# Fitting a helical minibinder to a YceI β-sheet

A β-sheet spends most of its backbone hydrogen bonds on itself, so a helical binder must rely largely on side chains, covering exposed hydrocarbon without stranding polar groups away from water. The sheet here belonged to a YceI family protein from Flavobacteriales, approached by helices 1 and 4 of an 88-residue minibinder.

Target sequence: MKRLALLLSFVMLAVTSGMAQTKYITRTAEIYFKSNGEIDDGVEATNAQVATILNGANGEVAFQVLIKAFRFKKALMEEHFNENYMESDQFPKATFTGQVEDFEEIELSAAGSYEVVVNGKMTIHGVTNEVSQKGSLEVLEDGSIRMKTHMLIPCADYGIEIPSVVADKIAKEIDVDIDALLKPVS

Starting binder: STLEKLEFLVEDFAPFDPDEKELKKLIKQIRDKIKKIKEAGEDSEESKEIIKEAKDLIKKYVKYAKENVPDSNYDDEVALRILFDVDQ

Predicted structure:
């Protein structure tokens, strides 16, 4: 009886510690964006090399986005994106660091889906703004976590100028979809 | 694993080779420790001390960057805290 009770206590402690200490990472989160301006051809891009981390103990999250990893269907648009709009030689990365609000309410030990708010700081083109963004967090059957959001990013909020000669062709607000499938790492 | 987190932090998330002499030196030292951990096996007794040394170098990197490189686009403190639960 005493030996069995001690063994059961040890097992419960080990399981609890493992779940509380889990970190989640990916090298291949996806960011897709498109311009919703009056012209929609060729102004869309995907970056599938986005680094993301999530602390399973407290809900701290971070994204790191290499700007030159965005791929456009039209090579000239990709060149303009990097050279003229983002100035990616000077500002090679976009970053986000933040906190999933009310993270303690998320049960990481069982599959489930949650609507979340993530509060933090986003840096694009060398400009940092505080953001509060709604999204989803799904705990998958295999223990992975999928985080998704859709957001509108005003170019002016990050000092990205759209020349007046092309202002009707390129939207001043960009639709951005983010999909991060994070795997546990202990 | 600790090795996976160290590699992810240094190669995929931490700042790329900064144009600052001390940070370049620290990154090289951290990469050298990671190589030694791989060679010894991350579960070996030899690696326990090397892992501690790598974590200490990462703390020094973050502190130095915070104090000496203005306008950094990274919050390396958050990344280090997330992956290793490292105190400030």
């Amino acid at each position: 009886m005493k030996r069995l009770a001690l063994l059961l206590s040890f097992v419960m402690l080990a399981v609890t510690s493992g779940m509380a200490q889990t970190k989640y990472i990916t090298r291949t989160a996806e960011i897709y964006f498109k311009s919703n301006g009056e012209i929609d051809d060729g102004v869309e891009a995907t970056n599938a090399q986005v680094a993301t981390i999530l602390n399973g103990a407290n809900g701290e999250v971070a994204f790191q986005v290499l700007i030159k990893a965005f791929r456009f269907k039209k090579a000239l648009m990709e060149e303009h994106f990097n050279e003229n709009y983002m100035e990616s030689d000077q500002f090679p990365k976009a970053t986000f660091t933040g906190q999933v609000e009310d993270f303690e309410e998320i049960e990481l030990s069982a599959a489930g889906s949650y609507e979340v708010v993530v509060n933090g700081k986003m840096t694009i083109h060398g400009v940092t703004n505080e953001v509060s963004q709604k999204g989803s967090l799904e705990v998958l059957e295999d223990g992975s976590i999928r985080m998704k959001t859709h957001m509108l990013i005003p170019c002016a909020d990050y000092g990205i100028e759209i020349p007046s000669v092309v202002a009707d062709k390129i939207a001043k607000e960009i639709d951005v979809d983010i999909d991060a499938l994070l795997k546990p790492v202990s | 694993s600790t090795l996976e987190k160290l590699e992810f932090l240094v190669e995929d998330f931490a700042p790329f080779d900064p144009d600052e002499k001390e940070l370049k030196k620290l990154i090289k030292q951290i990469r050298d420790k990671i190589k030694k951990i791989k060679e010894a096996g991350e579960d070996s007794e030899e690696s326990k001390e090397i892992i501690k040394e790598a974590k200490d170098l990462i703390k020094k990197y973050v502190k130095y960057a915070k104090e000496n490189v203005p306008d950094s686009n990274y919050d390396d403190e958050v990344a280090l805290r997330i992956l290793f639960d490292v105190d400030q």

All structures and effects on binding are a prediction model's estimates, and none was measured. Each mutant was built on the baseline, the best design up to that point. Mutations always refer to the binder.

## 1. R81M+L83V

On helix 4, R81 formed a salt bridge with target E60, and L83 rested against target I53. Carrying R81M+L83V, the complex was predicted to be far less stable than the baseline. No reliable pose emerged. Losing the charge pair, shortening the leucine, or both could have been responsible.

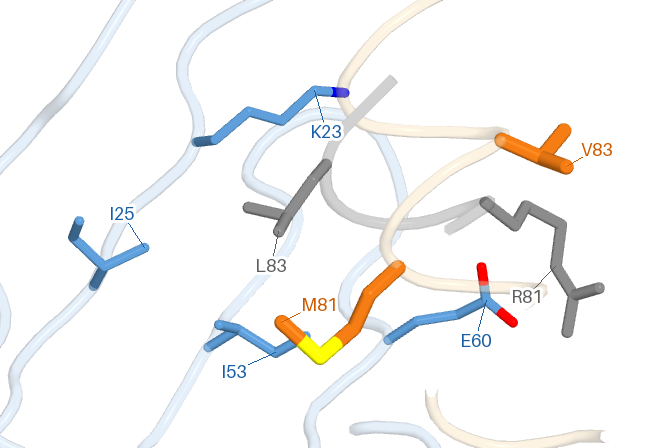
R81M+L83V laid onto the baseline pose near target I53 and E60, with old side chains gray, new ones orange and target residues blue. The close-ups each come from a single predicted structure, whose polar contacts are dashed; the discussion ignores those that don't recur across predictions.

## 2. F8E+F13V

Both rings projected from helix 1, F8 onto target I25, T26, R27, A51 and I53, and F13 onto target A51, I53 and A62 through Q64. This binder was a far weaker predicted hit and could not be placed confidently. A carboxylate and a short branched chain presumably covered this largely nonpolar patch poorly.

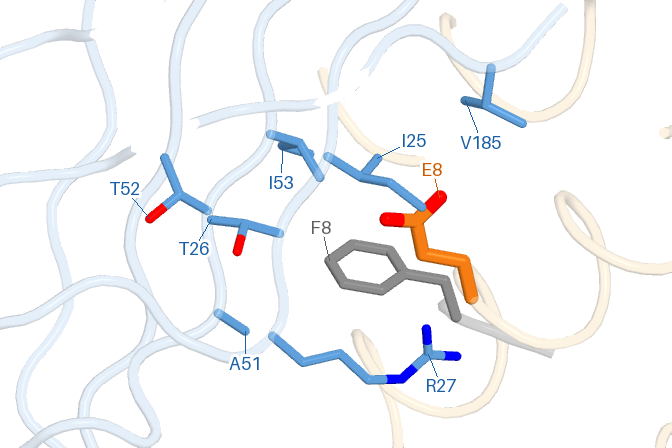
F8E laid onto the baseline pose near target I25, R27 and I53.

## 3. D12N+Y74S

D12 paired with target R27, while Y74 on helix 4 grazed target K93. The variant showed essentially unchanged predicted binding and was not kept. N12 lay against target A51, and S74 had no steady partner. Binder E11 took over the salt bridge to target R27, perhaps compensating.

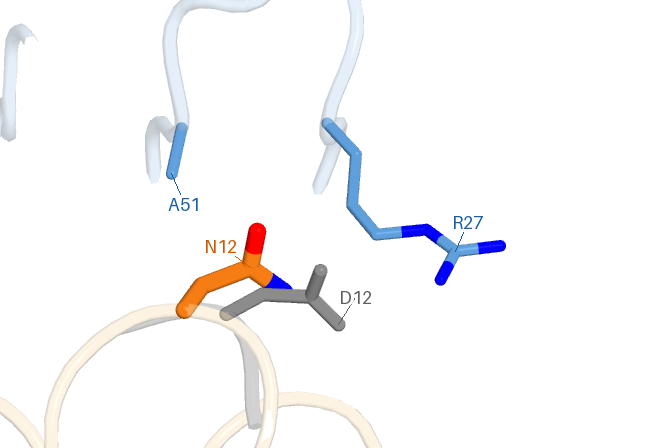
D12N beside target R27 and A51.

## 4. F16H+D85I

F16 on helix 1 had no steady target contact, and the loop residue D85 paired with target K23. The mutations sharply lowered predicted affinity, leaving no trustworthy pose. The lost salt bridge may have mattered, but an effect of F16H could not be excluded.

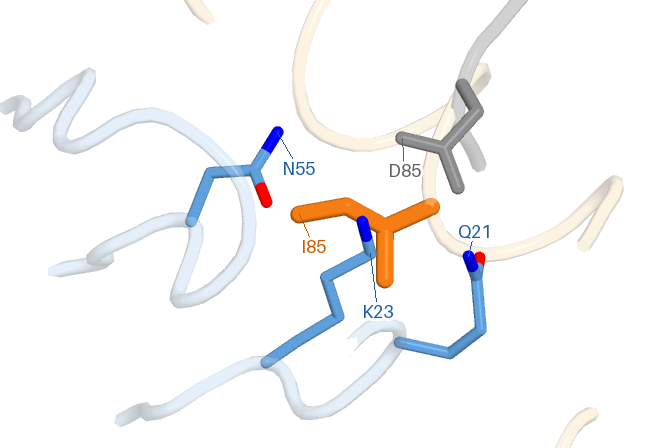
D85I laid onto the baseline pose near target K23 and N55.

## 5. K5M+I82T

K5 on helix 1 touched target V185. I82 on helix 4 contacted target I53, N55, E60 and V61, with a backbone hydrogen bond to target K23. Carrying K5M+I82T, the modelled complex appeared more stable, and it became the baseline.

M5 lay against target K23 and V185, while T82 kept contact with target I53 and hydrogen-bonded to target N55. The D85 salt bridge disappeared. Methionine plausibly suited the nonpolar stem of the target lysine, and threonine a partly polar site, though their contributions were not separated.

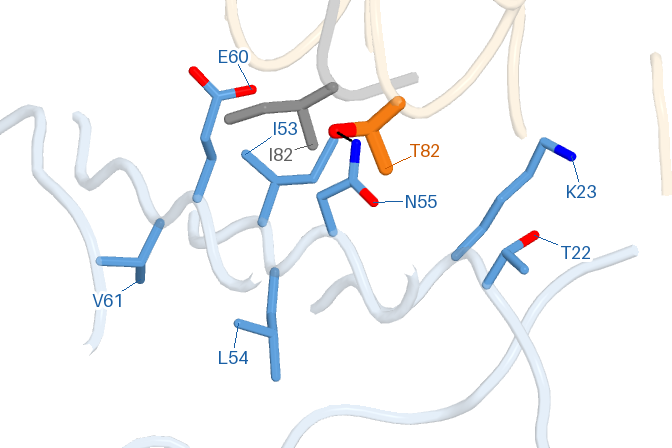
I82T among target K23, I53 and N55.

## 6. A79M

A79 on helix 4 only brushed target I53. The A79M binder was a weaker predicted hit. M79 reached target A62 and Q64, but the pose shifted, costing T82 its hydrogen bond to target N55. In this background, the added bulk seemingly displaced useful contacts.

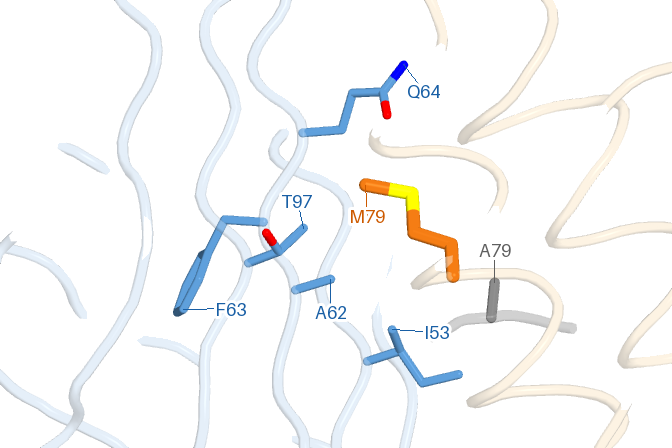
A79M near target I53, A62 and Q64.

## 7. S1N+E4D+F8L+D12P

S1 and E4 lightly touched target S186 and V185, respectively. F8 covered target I25, A51 and I53, and D12 paired with target R27. The variant showed much poorer predicted binding, with no dependable pose. Proline may have disrupted helix 1, and leucine offered less surface than the ring.

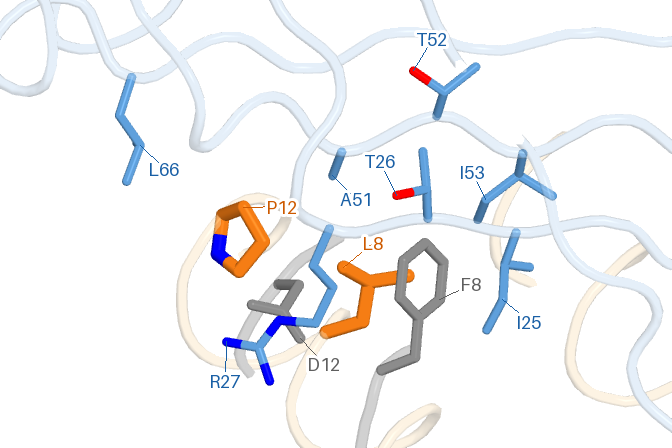
F8L and D12P near target I25, R27 and I53.

## 8. F13N+L83A

F13 covered target A51 through I53, A62 and Q64, while L83 met target K23 and I53. Predicted affinity fell steeply, and no convincing pose remained. Both replacements probably withdrew hydrophobic cover from target I53.

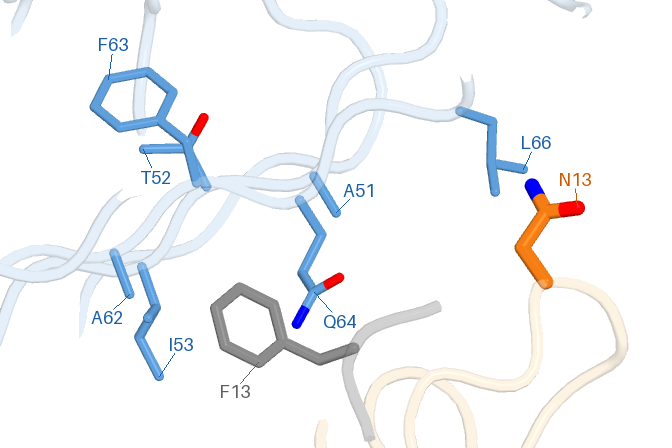
F13N laid onto the baseline pose near target I53, A62 and Q64.

## 9. T82Y

T82 touched target K23 and I53 and hydrogen-bonded to target N55. Carrying T82Y, the complex was predicted to be less stable. Tyrosine kept those neighbours but lost the hydrogen bond, and L83 left target K23 and I53. The ring was probably too bulky, even though the D85 salt bridge returned.

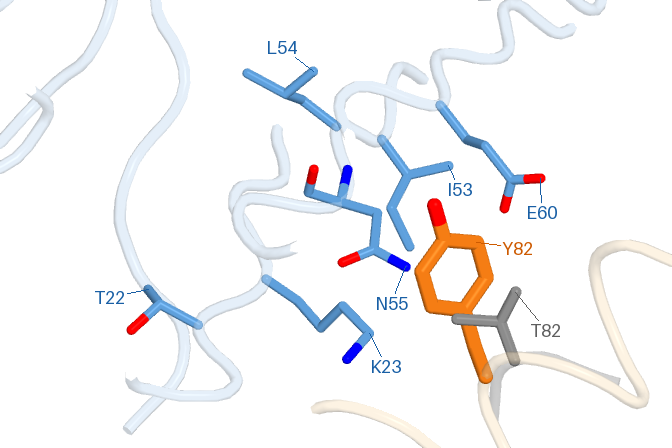
T82Y beside target K23, I53 and N55.

## 10. F13L+L83K

F13 and L83 both leaned on target I53. This binder was a far weaker predicted hit, without a credible pose. Leucine may have underfilled the ring's space, while lysine would have brought positive charge beside target K23.

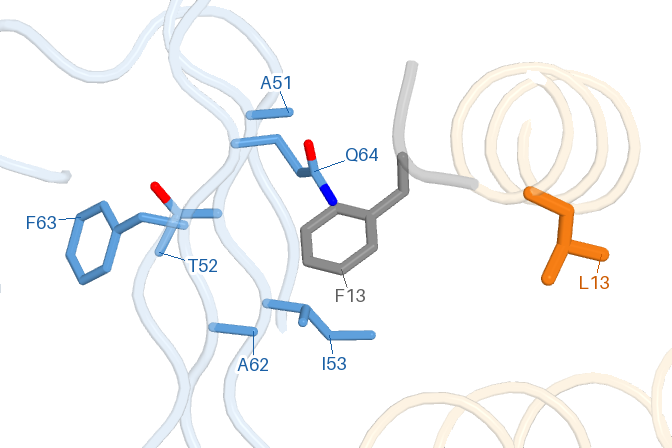
F13L laid onto the baseline pose near target A51, I53 and A62.

## 11. D75A+D76M

On helix 4, D75 hydrogen-bonded to target T95 and touched target T97, whereas D76 had no steady partner. The variant showed much better predicted binding and became the baseline.

A75 only skimmed the sheet and M76 made no steady contact, but F16 now reached target P92 and Y74 met target T97. Removing a carboxylate that was costly to bury may have outweighed its hydrogen bond, although D76M could also have contributed.

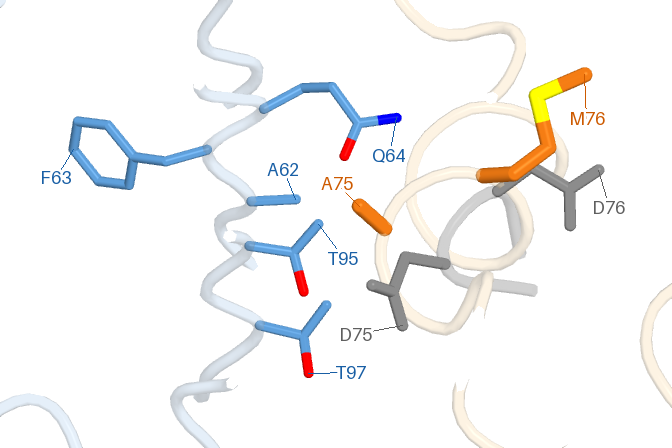
D75A+D76M near target A62, T95 and T97.

## 12. D12S

D12 still formed its salt bridge with target R27. The mutation raised predicted affinity and was carried forward. S12 lightly touched target R27, A51 and Q64, and E11 took up the salt bridge. E11 had done so with N12 too, so serine's small size may have been the advantage.

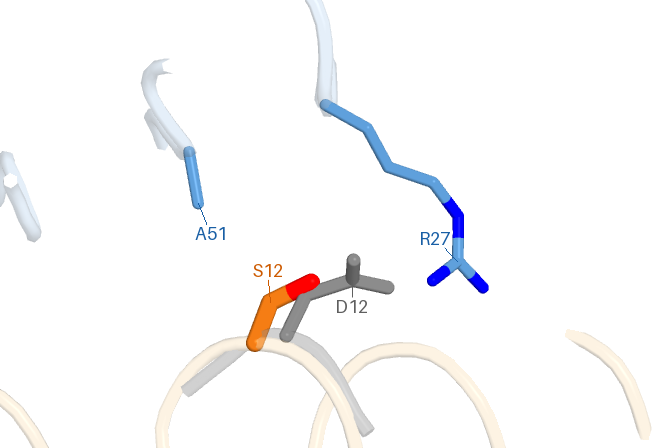
D12S beside target R27 and A51.

## 13. S12V+R81K+T82I+D85G

S12 skimmed target R27, A51 and Q64, R81 paired with target E60, T82 bonded to target N55, and D85 had no steady partner. Carrying these mutations, the modelled complex appeared far less stable.

K81 kept the salt bridge and V12 settled against target R27 and A51. However, I82 could not make threonine's hydrogen bond, E11 lost its salt bridge, and F8 left target A51. These losses may have added up.

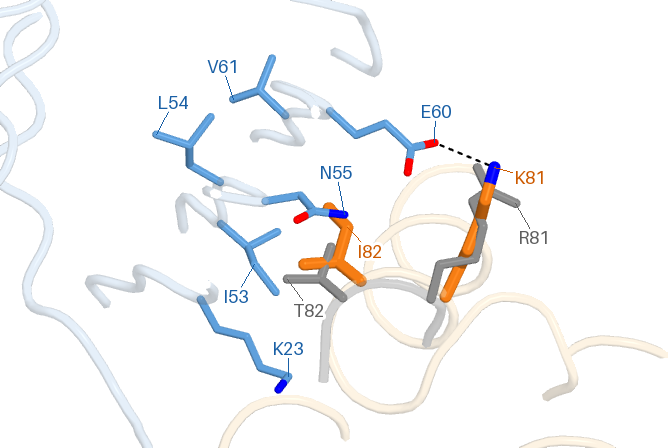
T82I and R81K near target I53, N55 and E60.

## 14. V69G+A79F+R81K+T82N

V69, in a loop, had no steady contact, and A79 grazed target I53. R81 and T82 engaged target E60 and N55, respectively. This binder was a weaker predicted hit.

G69 remained uninvolved, K81 kept its salt bridge, and N82 hydrogen-bonded to target K23, N55 and E60. F79 spread over target A51, I53 and A62 through Q64, while F8 lost target I53, suggesting that the rings competed for space.

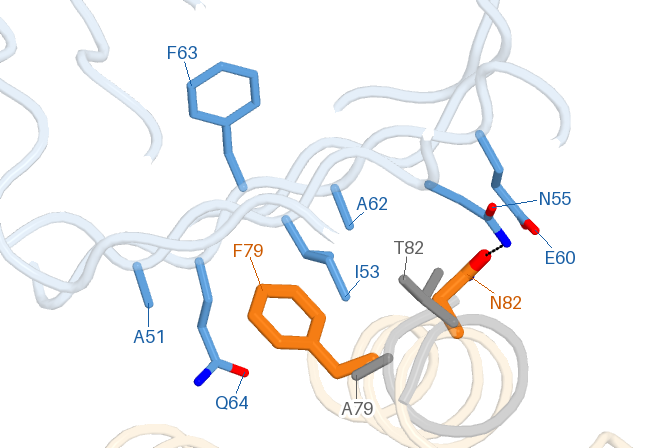
T82N and A79F near target I53, N55 and A62.

## 15. R81K+T82F

R81 paired with target E60, and T82 sat among target K23, I53 and N55. The variant showed much poorer predicted binding. F82 added contact with target L54 but lacked the hydrogen bond, and both K81 and V78 lost target E60. As with tyrosine, a ring here may have unseated helix 4.

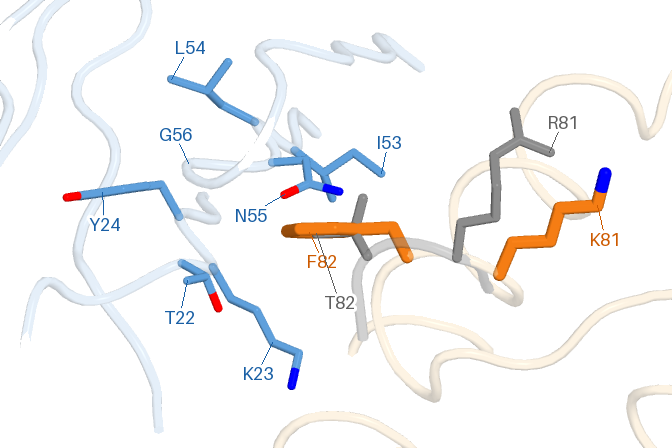
T82F and R81K near target K23, I53 and N55.

## 16. F8H

F8 spanned target I25 through R27, A51 and I53. The mutation greatly lowered predicted affinity. H8 gained a hydrogen bond to target R27 and kept target I25, but lost the other contacts. A smaller, polar ring apparently could not replace the hydrophobic cover.

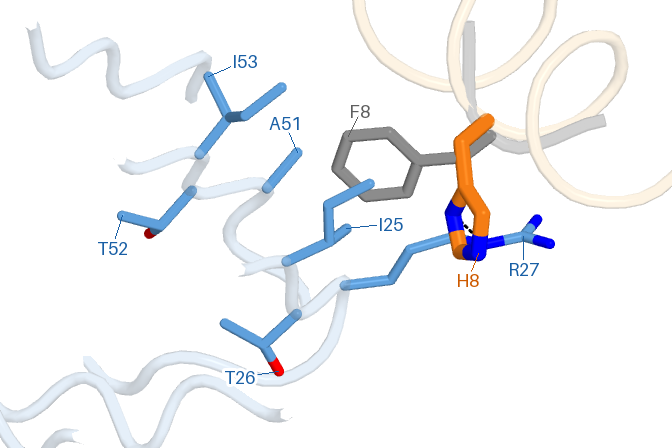
F8H near target I25, R27, A51 and I53.

## 17. F13Q

F13 lay on target I53, A62 and Q64, with a backbone hydrogen bond to the last. Carrying F13Q, the complex was predicted to be far less stable. Glutamine hydrogen-bonded to target Q64 but gave up the packing, which was probably the ring's main contribution.

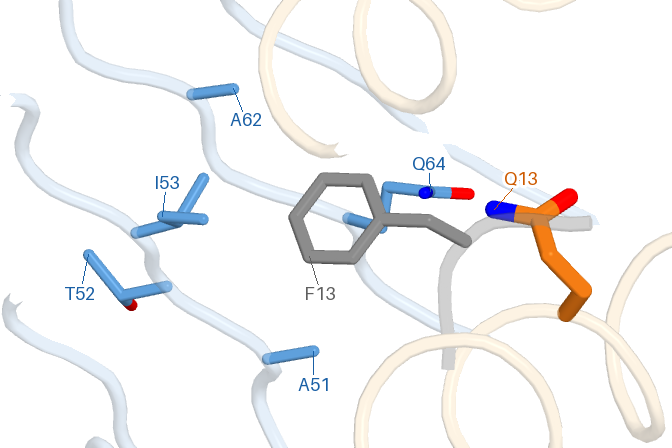
F13Q near target I53, A62 and Q64.

## 18. D19K+S72N+Y74A+A79M

The loop residues D19 and S72 had no steady partners. Y74 touched target T97 and K121, and A79 brushed target I53. This binder was a stronger predicted hit and was kept.

N72 hydrogen-bonded to target K93 and T123, A74 only grazed target T97, and K19 made no steady contact. M79 now lay on target A51 and I53, unlike in mutant 6, while F13 lost its packing on target Q64. The altered background may have accommodated methionine, but no single mutation could be credited.

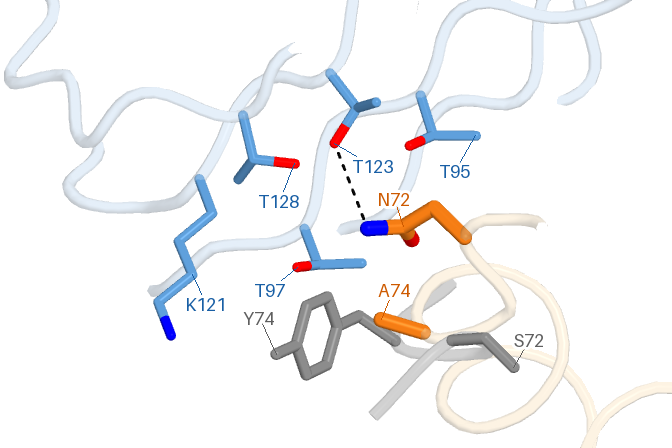
S72N and Y74A near target T97, K121 and T123.

## The final design

Mutant 18 was the best overall, with a confidently modelled interface and far better predicted binding than the start. It carried K5M+D12S+D19K+S72N+Y74A+D75A+D76M+A79M+I82T.

Final binder: STLEMLEFLVESFAPFDPKEKELKKLIKQIRDKIKKIKEAGEDSEESKEIIKEAKDLIKKYVKYAKENVPDNNAAMEVMLRTLFDVDQ

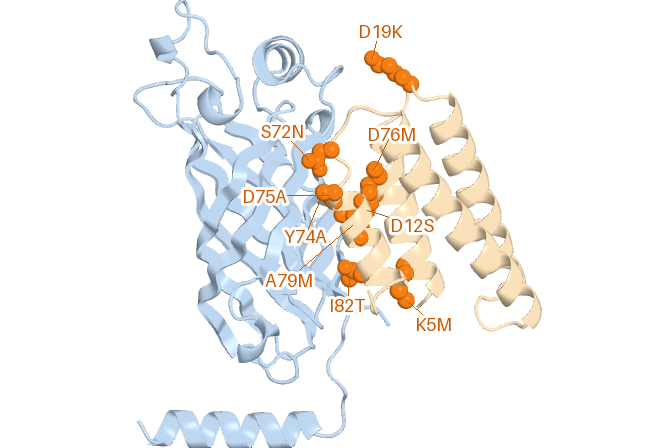
The final complex, with the target pale blue, the binder pale orange and side chains that differ from the start as orange spheres.

## What this target wants

The predictions favored hydrophobic cover over target I25, A51, I53 and A62. Phenylalanine was preferred at binder positions 8 and 13, where polar single mutations were very costly despite their hydrogen bonds, although F13 was not among the final model's steady contacts. M5, V78 and L83 extended the cover, as did M79, whose value depended on its background. F16 lay over target Q64 through L66 and K93.

Small residues were favored close to the sheet: serine at binder 12, alanine at 75 and threonine at 82. At the margins, the final model paired R81 with target E60, D71 with target K93, and N72 with target T123. The evidence for most of these came from combined mutations or from the model's contacts alone.

The predictions argued against rings at binder 82, aspartate at 12 and probably 75, and above all against trading the phenylalanines' nonpolar packing for polar contacts.